The target is the RacP protein from Streptomyces: MARKRSPAAERHAELIQIALLEAAPSGLPFKRLMGACELSQYQTRSGLTALRDLAAQKGWPPLLWTRERGYHFCASEIELEEWERAWVSEKLTQFKRMITGTLAPHLALFPRSRWANYLNTQIEAVKATLEMAASQSG

The starting binder is a nanobody: ELQLVESGGGLVQAGGSLTVSCAASGFRLKGYIMGWSRQAPGKERELVAYILLETFSKYEDTVKGRFTISRDNAKNTLYLQMNSLKPEDTAMYYCARLDGVSDSPEYWGQGTQVTVSG

A model of the two together, with the target as the first chain:
């Protein structure tokens, strides 16, 4: 079930929608979006969240951010797959850092920790699943 | 002042084709969600199609594959190409500027009548 949107966030989402549609097929970096909509940083982030939820509810092209284009609605299957693969890659990096930076030292200091041993098993399983997904390059 | 003016309606035989147009003034179509609604006698107005981006359109199931929404940003004009018309398509057709594909369009025109005989 989609989250309930506040009335202010919905108004800001509409302003953002108009700006992004006007800029299409180009996108807008965050600062340009703030300026175009005359919104604060908080209002812009809140409005983007609301707009992303609205787009999903309506079956619109997803609202993405990329370094090259900034924020935009994406109808390209190729770009969507690239974005999703990049997302998986970033999560794998985050899992690796969590394991090496926190869990491994925790287990070195406290080898019998029930929580750390349990969490390590679970995190490795999730990482392995994402590695399988990442290896599905076509 | 914002205006939407539909045109191109008329009488057409079942199986035929017709294109209706909507000229917009007072705002640029490109920045908005634009759509076509229709109202048949005795029925509620229903959204038929809308266009969000140059390449994204959504259609009501009963017209999918037969109708094509498009726009010309340089002429600030919205179009609805209607093919394989059926008597059930008989309605007043309205151009609308939409608020997130809601039941409450912000603006709409006077409509253009499409009548499909046969």
């Amino acid at each position: 079930m989609a989250r309930k949107r506040s009335p202010a966030a919905e108004r800001h989402a509409e302003l953002i929608q108009i700006a992004l549609l006007e800029a299409a097929p180009s996108g807008l970096p965050f600062k340009r979006l703030m300026g175009a909509c005359e919104l604060s940083q908080y209002q812009t982030r809140s409005g983007l969240t609301a707009l992303r939820d609205l787009a999903a509810q309506k079956g619109w092209p997803p609202l993405l951010w990329t370094r090259e284009r900034g924020y935009h609605f994406c109808a390209s299957e190729i770009e969507l797959e690239e974005w999703e693969r990049a997302w998986v890659s970033e999560k794998l990096t985050q899992f690796k850092r969590m394991i090496t930076g926190t869990l491994a030292p925790h287990l070195a200091l406290f080898p019998r920790s029930r929580w750390a041993n349990y969490l390590n098993t679970q995190i490795e399983a999730v990482k392995a699943t994402l590695e399988m997904a990442a290896s599905q390059s076509g | 002042e914002l205006q939407l003016v539909e045109s191109g309606g008329g009488l057409v035989q079942a199986g035929g084709s017709l294109t209706v147009s909507c000229a917009a003034s007072g705002f640029r179509l490109k920045g908005y969600i634009m759509g076509w609604s229709r109202q048949a006698p005795g029925k509620e107005r229903e959204l038929v199609a809308y266009i969000l981006l140059e390449t994204f359109s959504k259609y009501e199931d009963t017209v999918k594959g037969r109708f094509t929404i498009s726009r010309d940003n340089a002429k600030n004009t919205l179009y609805l190409q209607m093919n394989s018309l059926k008597p059930e398509d008989t309605a007043m057709y309205y151009c609308a500027r939409l608020d997130g594909v809601s039941d409450s369009p912000e603006y709409w025109g006077q409509g253009t009548q499409v009548t499909v005989s046969g």

The site on RacP is largely helical. Target Ile18 and Leu21, with Trp60 and Pro61 from a loop, offer a hydrophobic surface, while Glu14, Glu22 and Lys58 supply charges. In the binder's first antigen-binding loop, CDR1, Arg28 forms a salt bridge with target Glu22, and Lys30 hydrogen-bonds to the target backbone. CDR2 covers target Trp60 and Pro61, and CDR3 lies near target Glu14 and Lys58.

Numbering is sequential along each chain and follows no antibody scheme. All structures and binding outcomes here are computed predictions, not measurements. Each variant is built on and compared with the current lead, initially the starting nanobody.

The first variant, Arg28Asn/Phe56Lys/Val101Ile, is predicted to diminish binding sharply. It removes the binder's positive charge facing target Glu22 and puts a charged side chain where an aromatic ring rested on target Trp60 and Pro61. Either could be costly, but the model gives no reliable pose, and the three substitutions cannot be judged separately.

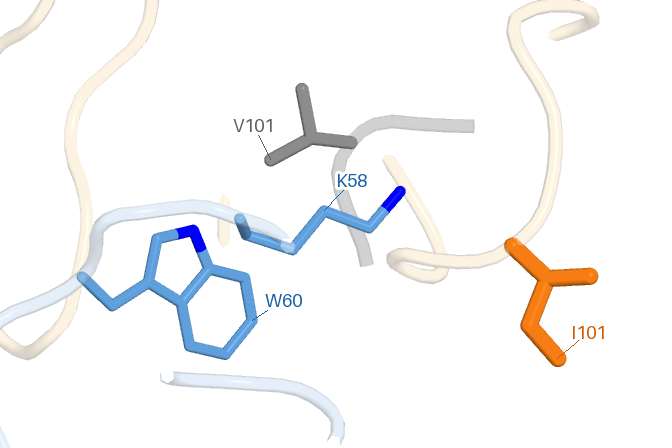
Val101Ile is laid onto the earlier design's pose, with the old side chain gray, the new one orange, and target Lys58 and Trp60 blue. These views use one predicted model apiece and draw its polar contacts as dashes; the description keeps to bonds found in a majority of the models.

Leu52Tyr also diminishes predicted binding. Binder Leu52 nestles against target Leu21, Trp60 and Pro61. The variant cannot be placed with confidence, but a larger ring with a polar hydroxyl may fit that hydrophobic spot poorly.

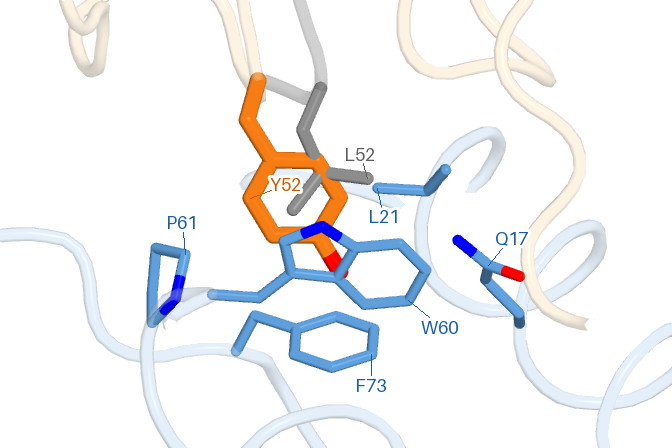
Leu52Tyr is shown with target Gln17, Leu21, Trp60, Pro61 and Phe73.

With Arg28His, predicted binding stays about the same. The salt bridge to target Glu22 gives way to a glancing touch, so that charge pair seems dispensable, and its loss alone is unlikely to explain the first variant.

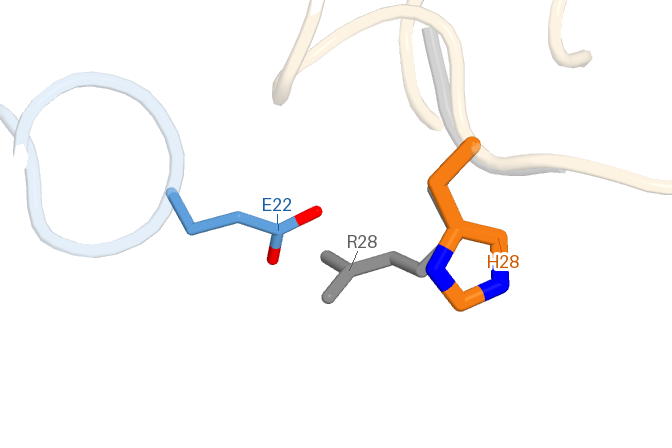
Arg28His is shown beside target Glu22.

Leu52Tyr/Phe56Met/Asp99Ser is predicted to diminish binding. It repeats the unfavorable tyrosine, removes the ring covering target Trp60 and Pro61, and takes an acid away from target Glu14. No dependable pose emerges, and we learn only that the two added substitutions fail to rescue Leu52Tyr.

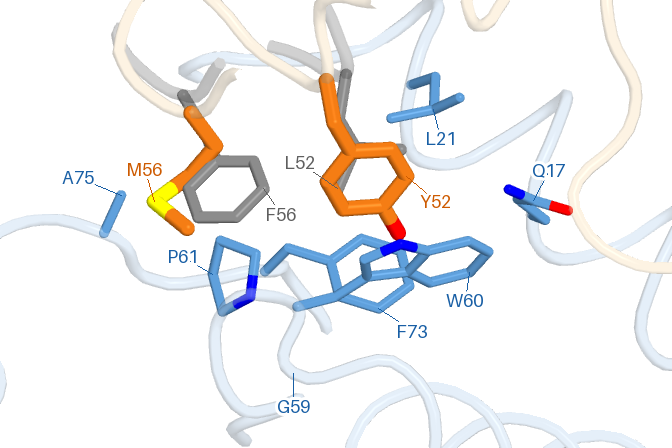
Leu52Tyr and Phe56Met appear among target residues including Leu21, Trp60 and Pro61.

Glu106Ser leaves modelled binding essentially unchanged. Binder Glu106 sits near the similarly charged target Glu14, whereas serine makes no lasting contact. Binder Tyr50 also stops packing against target Trp60. Removing an apparent repulsion brings no net benefit here.

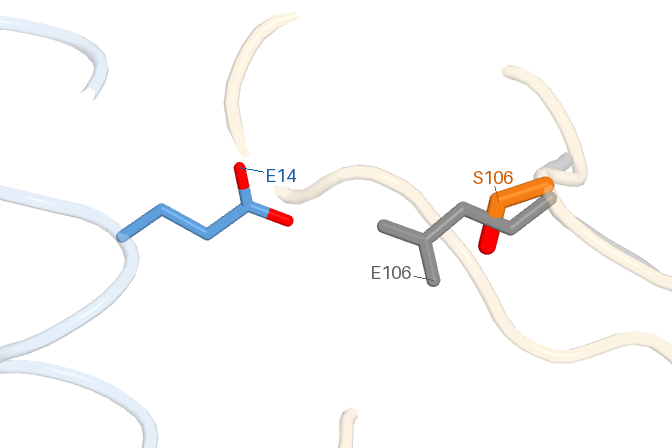
Glu106Ser is shown with target Glu14.

For Leu52Ile, the prediction is diminished binding. Isoleucine is about as hydrophobic as leucine but branches closer to the backbone. Although the new pose is uncertain, this result and the tyrosine together suggest that the surface around target Leu21 and Trp60 selects for shape.

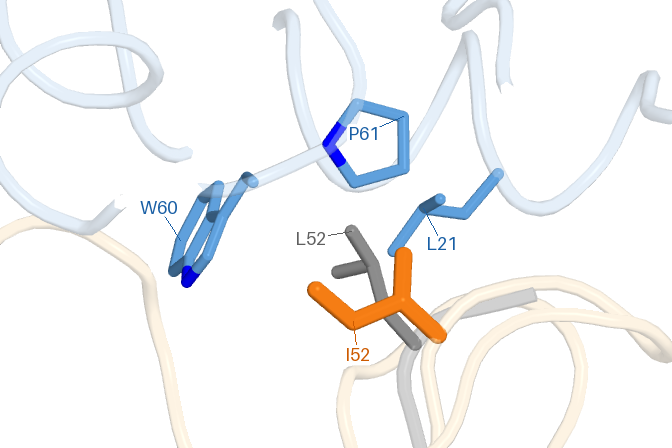
Leu52Ile is drawn with target Leu21, Trp60 and Pro61.

Gly31Lys makes little difference to predicted binding. The glycine only grazes the target, while lysine lies against target Ile18 and Glu22. Meanwhile, binder Ile33 and Tyr50 lose their packing with target Gln17 and Trp60, respectively, which may offset the gain.

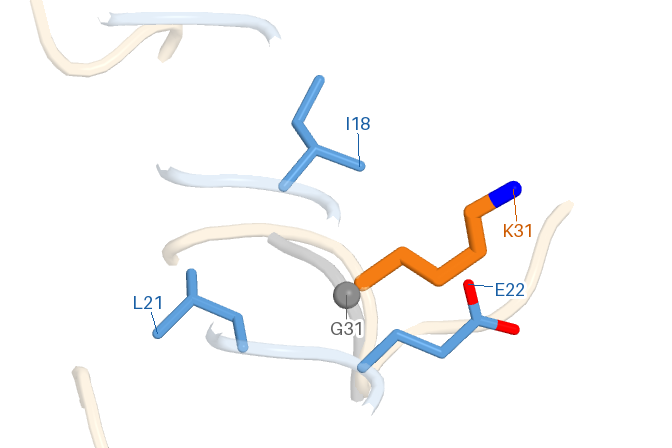
Gly31Lys is shown with target Ile18, Leu21 and Glu22.

Tyr50Ile is expected to diminish binding. Binder Tyr50 both leans on target Trp60 and hydrogen-bonds to it. The variant has no trustworthy pose, but since the packing has disappeared harmlessly in other variants, the hydrogen bond or the ring's reach may be what matters.

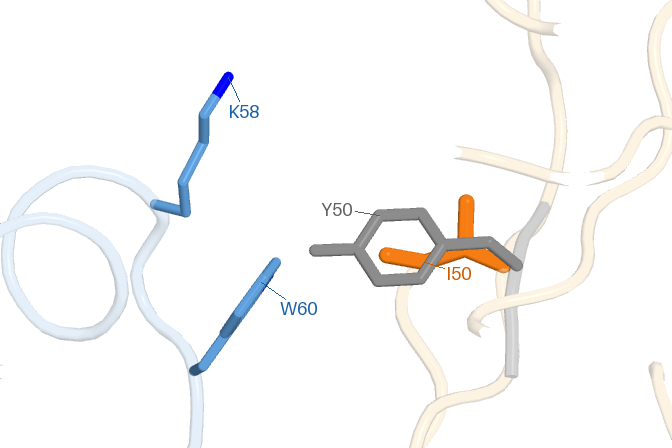
Tyr50Ile appears with target Lys58 and Trp60.

Glu54Pro is predicted to boost binding, and this variant becomes the current lead. Neither residue makes steady contact with the target. Elsewhere, binder Lys30 gains packing against target Glu22, while binder Tyr50 loses its packing against target Trp60. Proline restricts the backbone and might steady CDR2, but the contacts do not establish a cause.

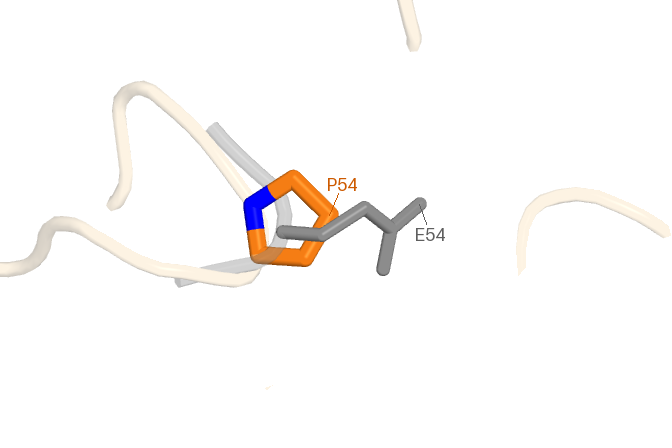
Glu54Pro is shown with no target residue close enough to draw.

Adding Asp103Ile boosts predicted binding again, and it is carried forward. Binder Asp103 forms a salt bridge with target Lys58, whereas isoleucine packs against both that lysine and target Trp60. The backbone of binder Gly100 also shifts its hydrogen bonding from target Lys58 to Glu14 and Gln17. Lysine has a long hydrocarbon stem, and next to a tryptophan it plausibly suits a nonpolar partner better than a charge that is costly to strip of water.

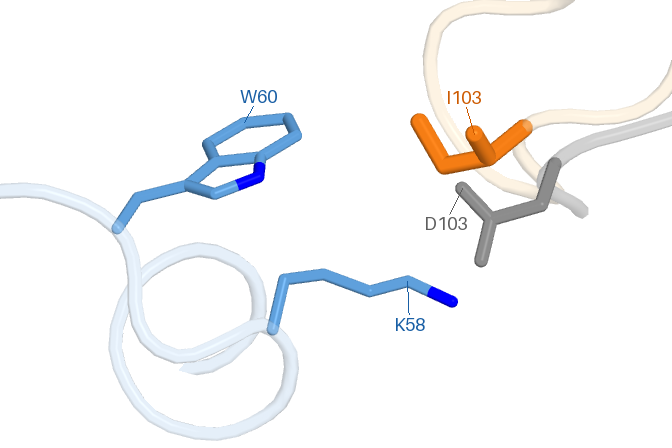
Asp103Ile is shown with target Lys58 and Trp60.

Gly31Lys/Tyr32Met/Lys58Gln diminishes modelled binding. Binder Lys31 gains a salt bridge to target Glu22 as binder Arg28 loses its own, and binder Gln58 preserves a hydrogen bond to the backbone of target Lys58. Binder Met32 gives up the tyrosine's packing against target Ile18 and only brushes target Leu21. Since Gly31Lys was neutral earlier, the missing ring is a reasonable suspect, though it is not tested alone.

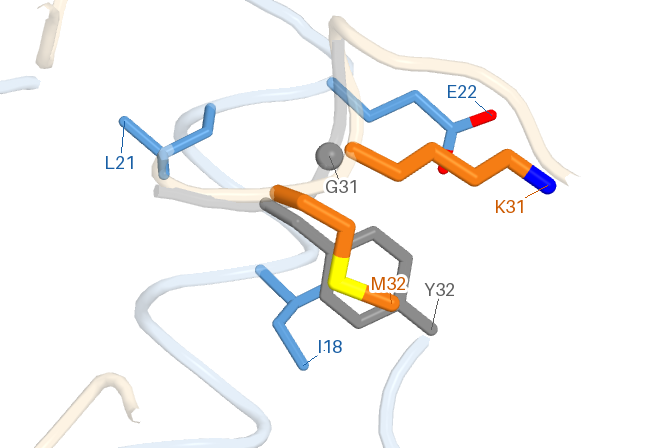
Gly31Lys and Tyr32Met are drawn with target Ile18, Leu21 and Glu22.

Predicted binding holds steady with Ile33Met. Methionine keeps the contact with target Trp60 and drops the one with target Gln17, suggesting that the latter contributes little.

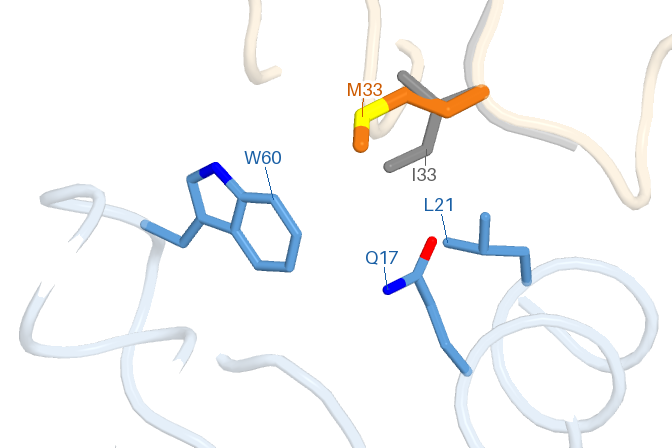
Ile33Met appears with target Gln17, Leu21 and Trp60.

Leu53Ile likewise has no clear effect on computed binding. Both side chains merely skim target Leu21, Pro61 and Phe73. That loose fit may explain why binder position 53 tolerates a swap that position 52 does not.

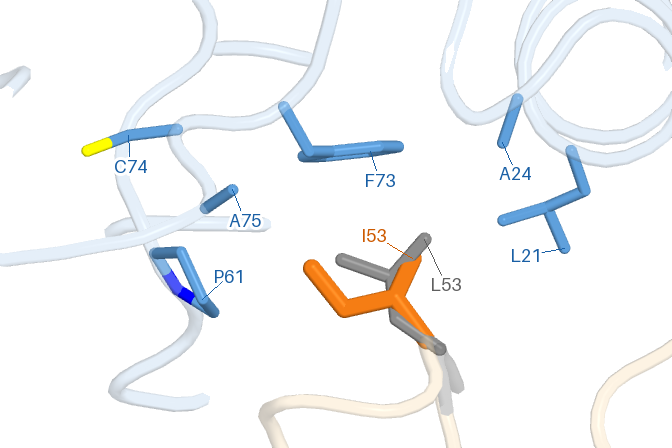
Leu53Ile is shown among target residues including Leu21, Pro61, Phe73 and Cys74.

Ile33Leu/Leu53Phe/Asp99Gly is predicted to diminish binding. Binder Leu33 retains contact with target Trp60 but not Gln17, binder Phe53 settles against target Phe73, and the acid near target Glu14 is gone. Much of this looks harmless or helpful, but binder Gly100 loses its hydrogen bond to target Gln17. Consecutive glycines might loosen CDR3, although the contacts single out no culprit.

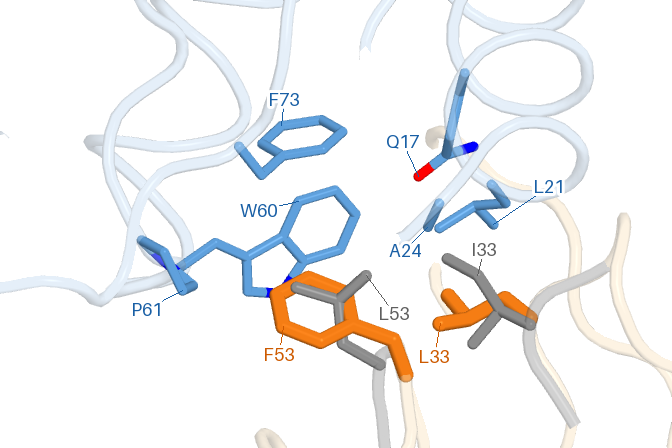
Leu53Phe and Ile33Leu are shown with target residues including Gln17, Trp60 and Phe73.

Leu29Phe/Ser57Thr/Val101Ile boosts predicted binding and becomes the current lead. Binder positions 29 and 57 make no steady target contact before or after, while Ile101 extends the valine's packing from target Glu10 to Glu14 as well. Binder Arg28 gains packing against target Glu22, and hydrogen bonds from binder Lys58 to the target backbone and from binder Gly100 to target Gln17 disappear. This variant alone cannot assign the credit.

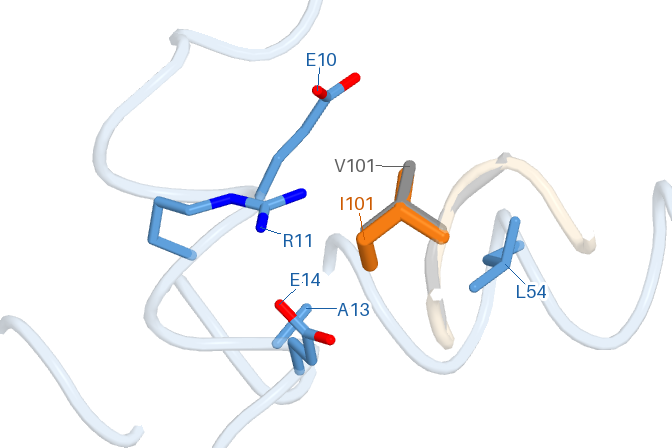
Val101Ile is drawn with target Glu10, Arg11, Ala13, Glu14 and Leu54.

The reversal Ile101Val leaves predicted binding about level, so the current lead stands. Valine still touches target Glu10 but loses the packing against Glu14. The preceding gain therefore probably owes more to Leu29Phe, Ser57Thr or both, perhaps through loop shape.

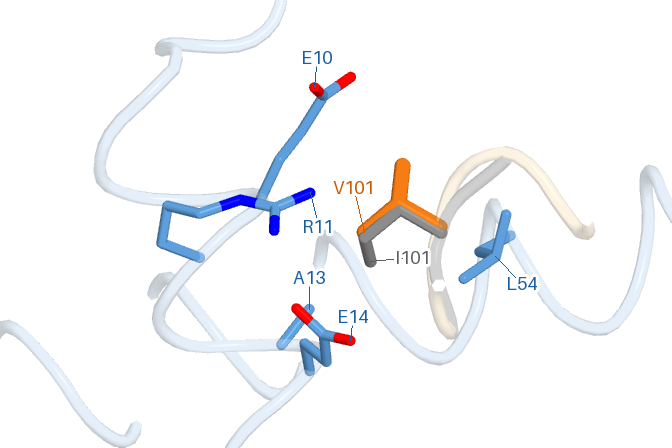
Ile101Val is drawn with target Glu10, Arg11, Ala13, Glu14 and Leu54.

The best design overall carries Leu29Phe/Glu54Pro/Ser57Thr/Val101Ile/Asp103Ile: ELQLVESGGGLVQAGGSLTVSCAASGFRFKGYIMGWSRQAPGKERELVAYILLPTFTKYEDTVKGRFTISRDNAKNTLYLQMNSLKPEDTAMYYCARLDGISISPEYWGQGTQVTVSG

It is predicted to bind far better than the starting nanobody, with moderate confidence in the modelled interface.

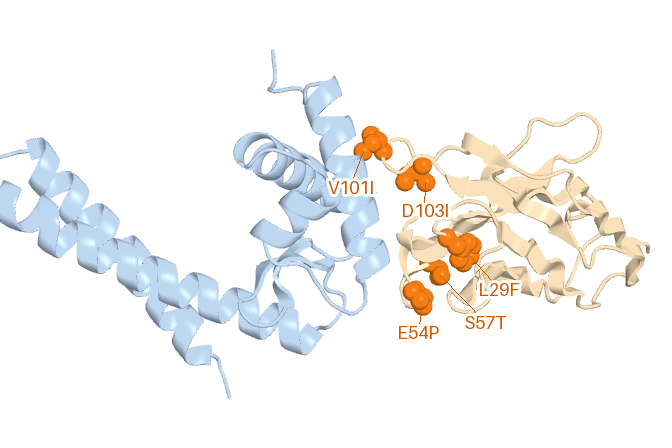
The final complex shows the target in pale blue and the binder in pale orange, with side chains that differ from the start as orange spheres.

Against RacP, the predictions favor well-fitted hydrophobic cover for target Leu21, Trp60, Pro61 and the stem of Lys58. On the binder, that means leucine at 52, a hydrogen-bonding tyrosine at 50, and a nonpolar residue such as isoleucine at 103. Aromatic rings at 32 and 56 appear worth keeping, though that evidence comes from combined substitutions. Away from direct contact, the predictions favor proline at 54 and probably Phe29 or Thr57.

Binder positions 28, 31, 33, 53, 101 and 106 each tolerate the single substitution tried. The changes to avoid are reshaping binder Leu52, replacing Tyr50 with an aliphatic side chain, and trading the packing at 103 for a salt bridge.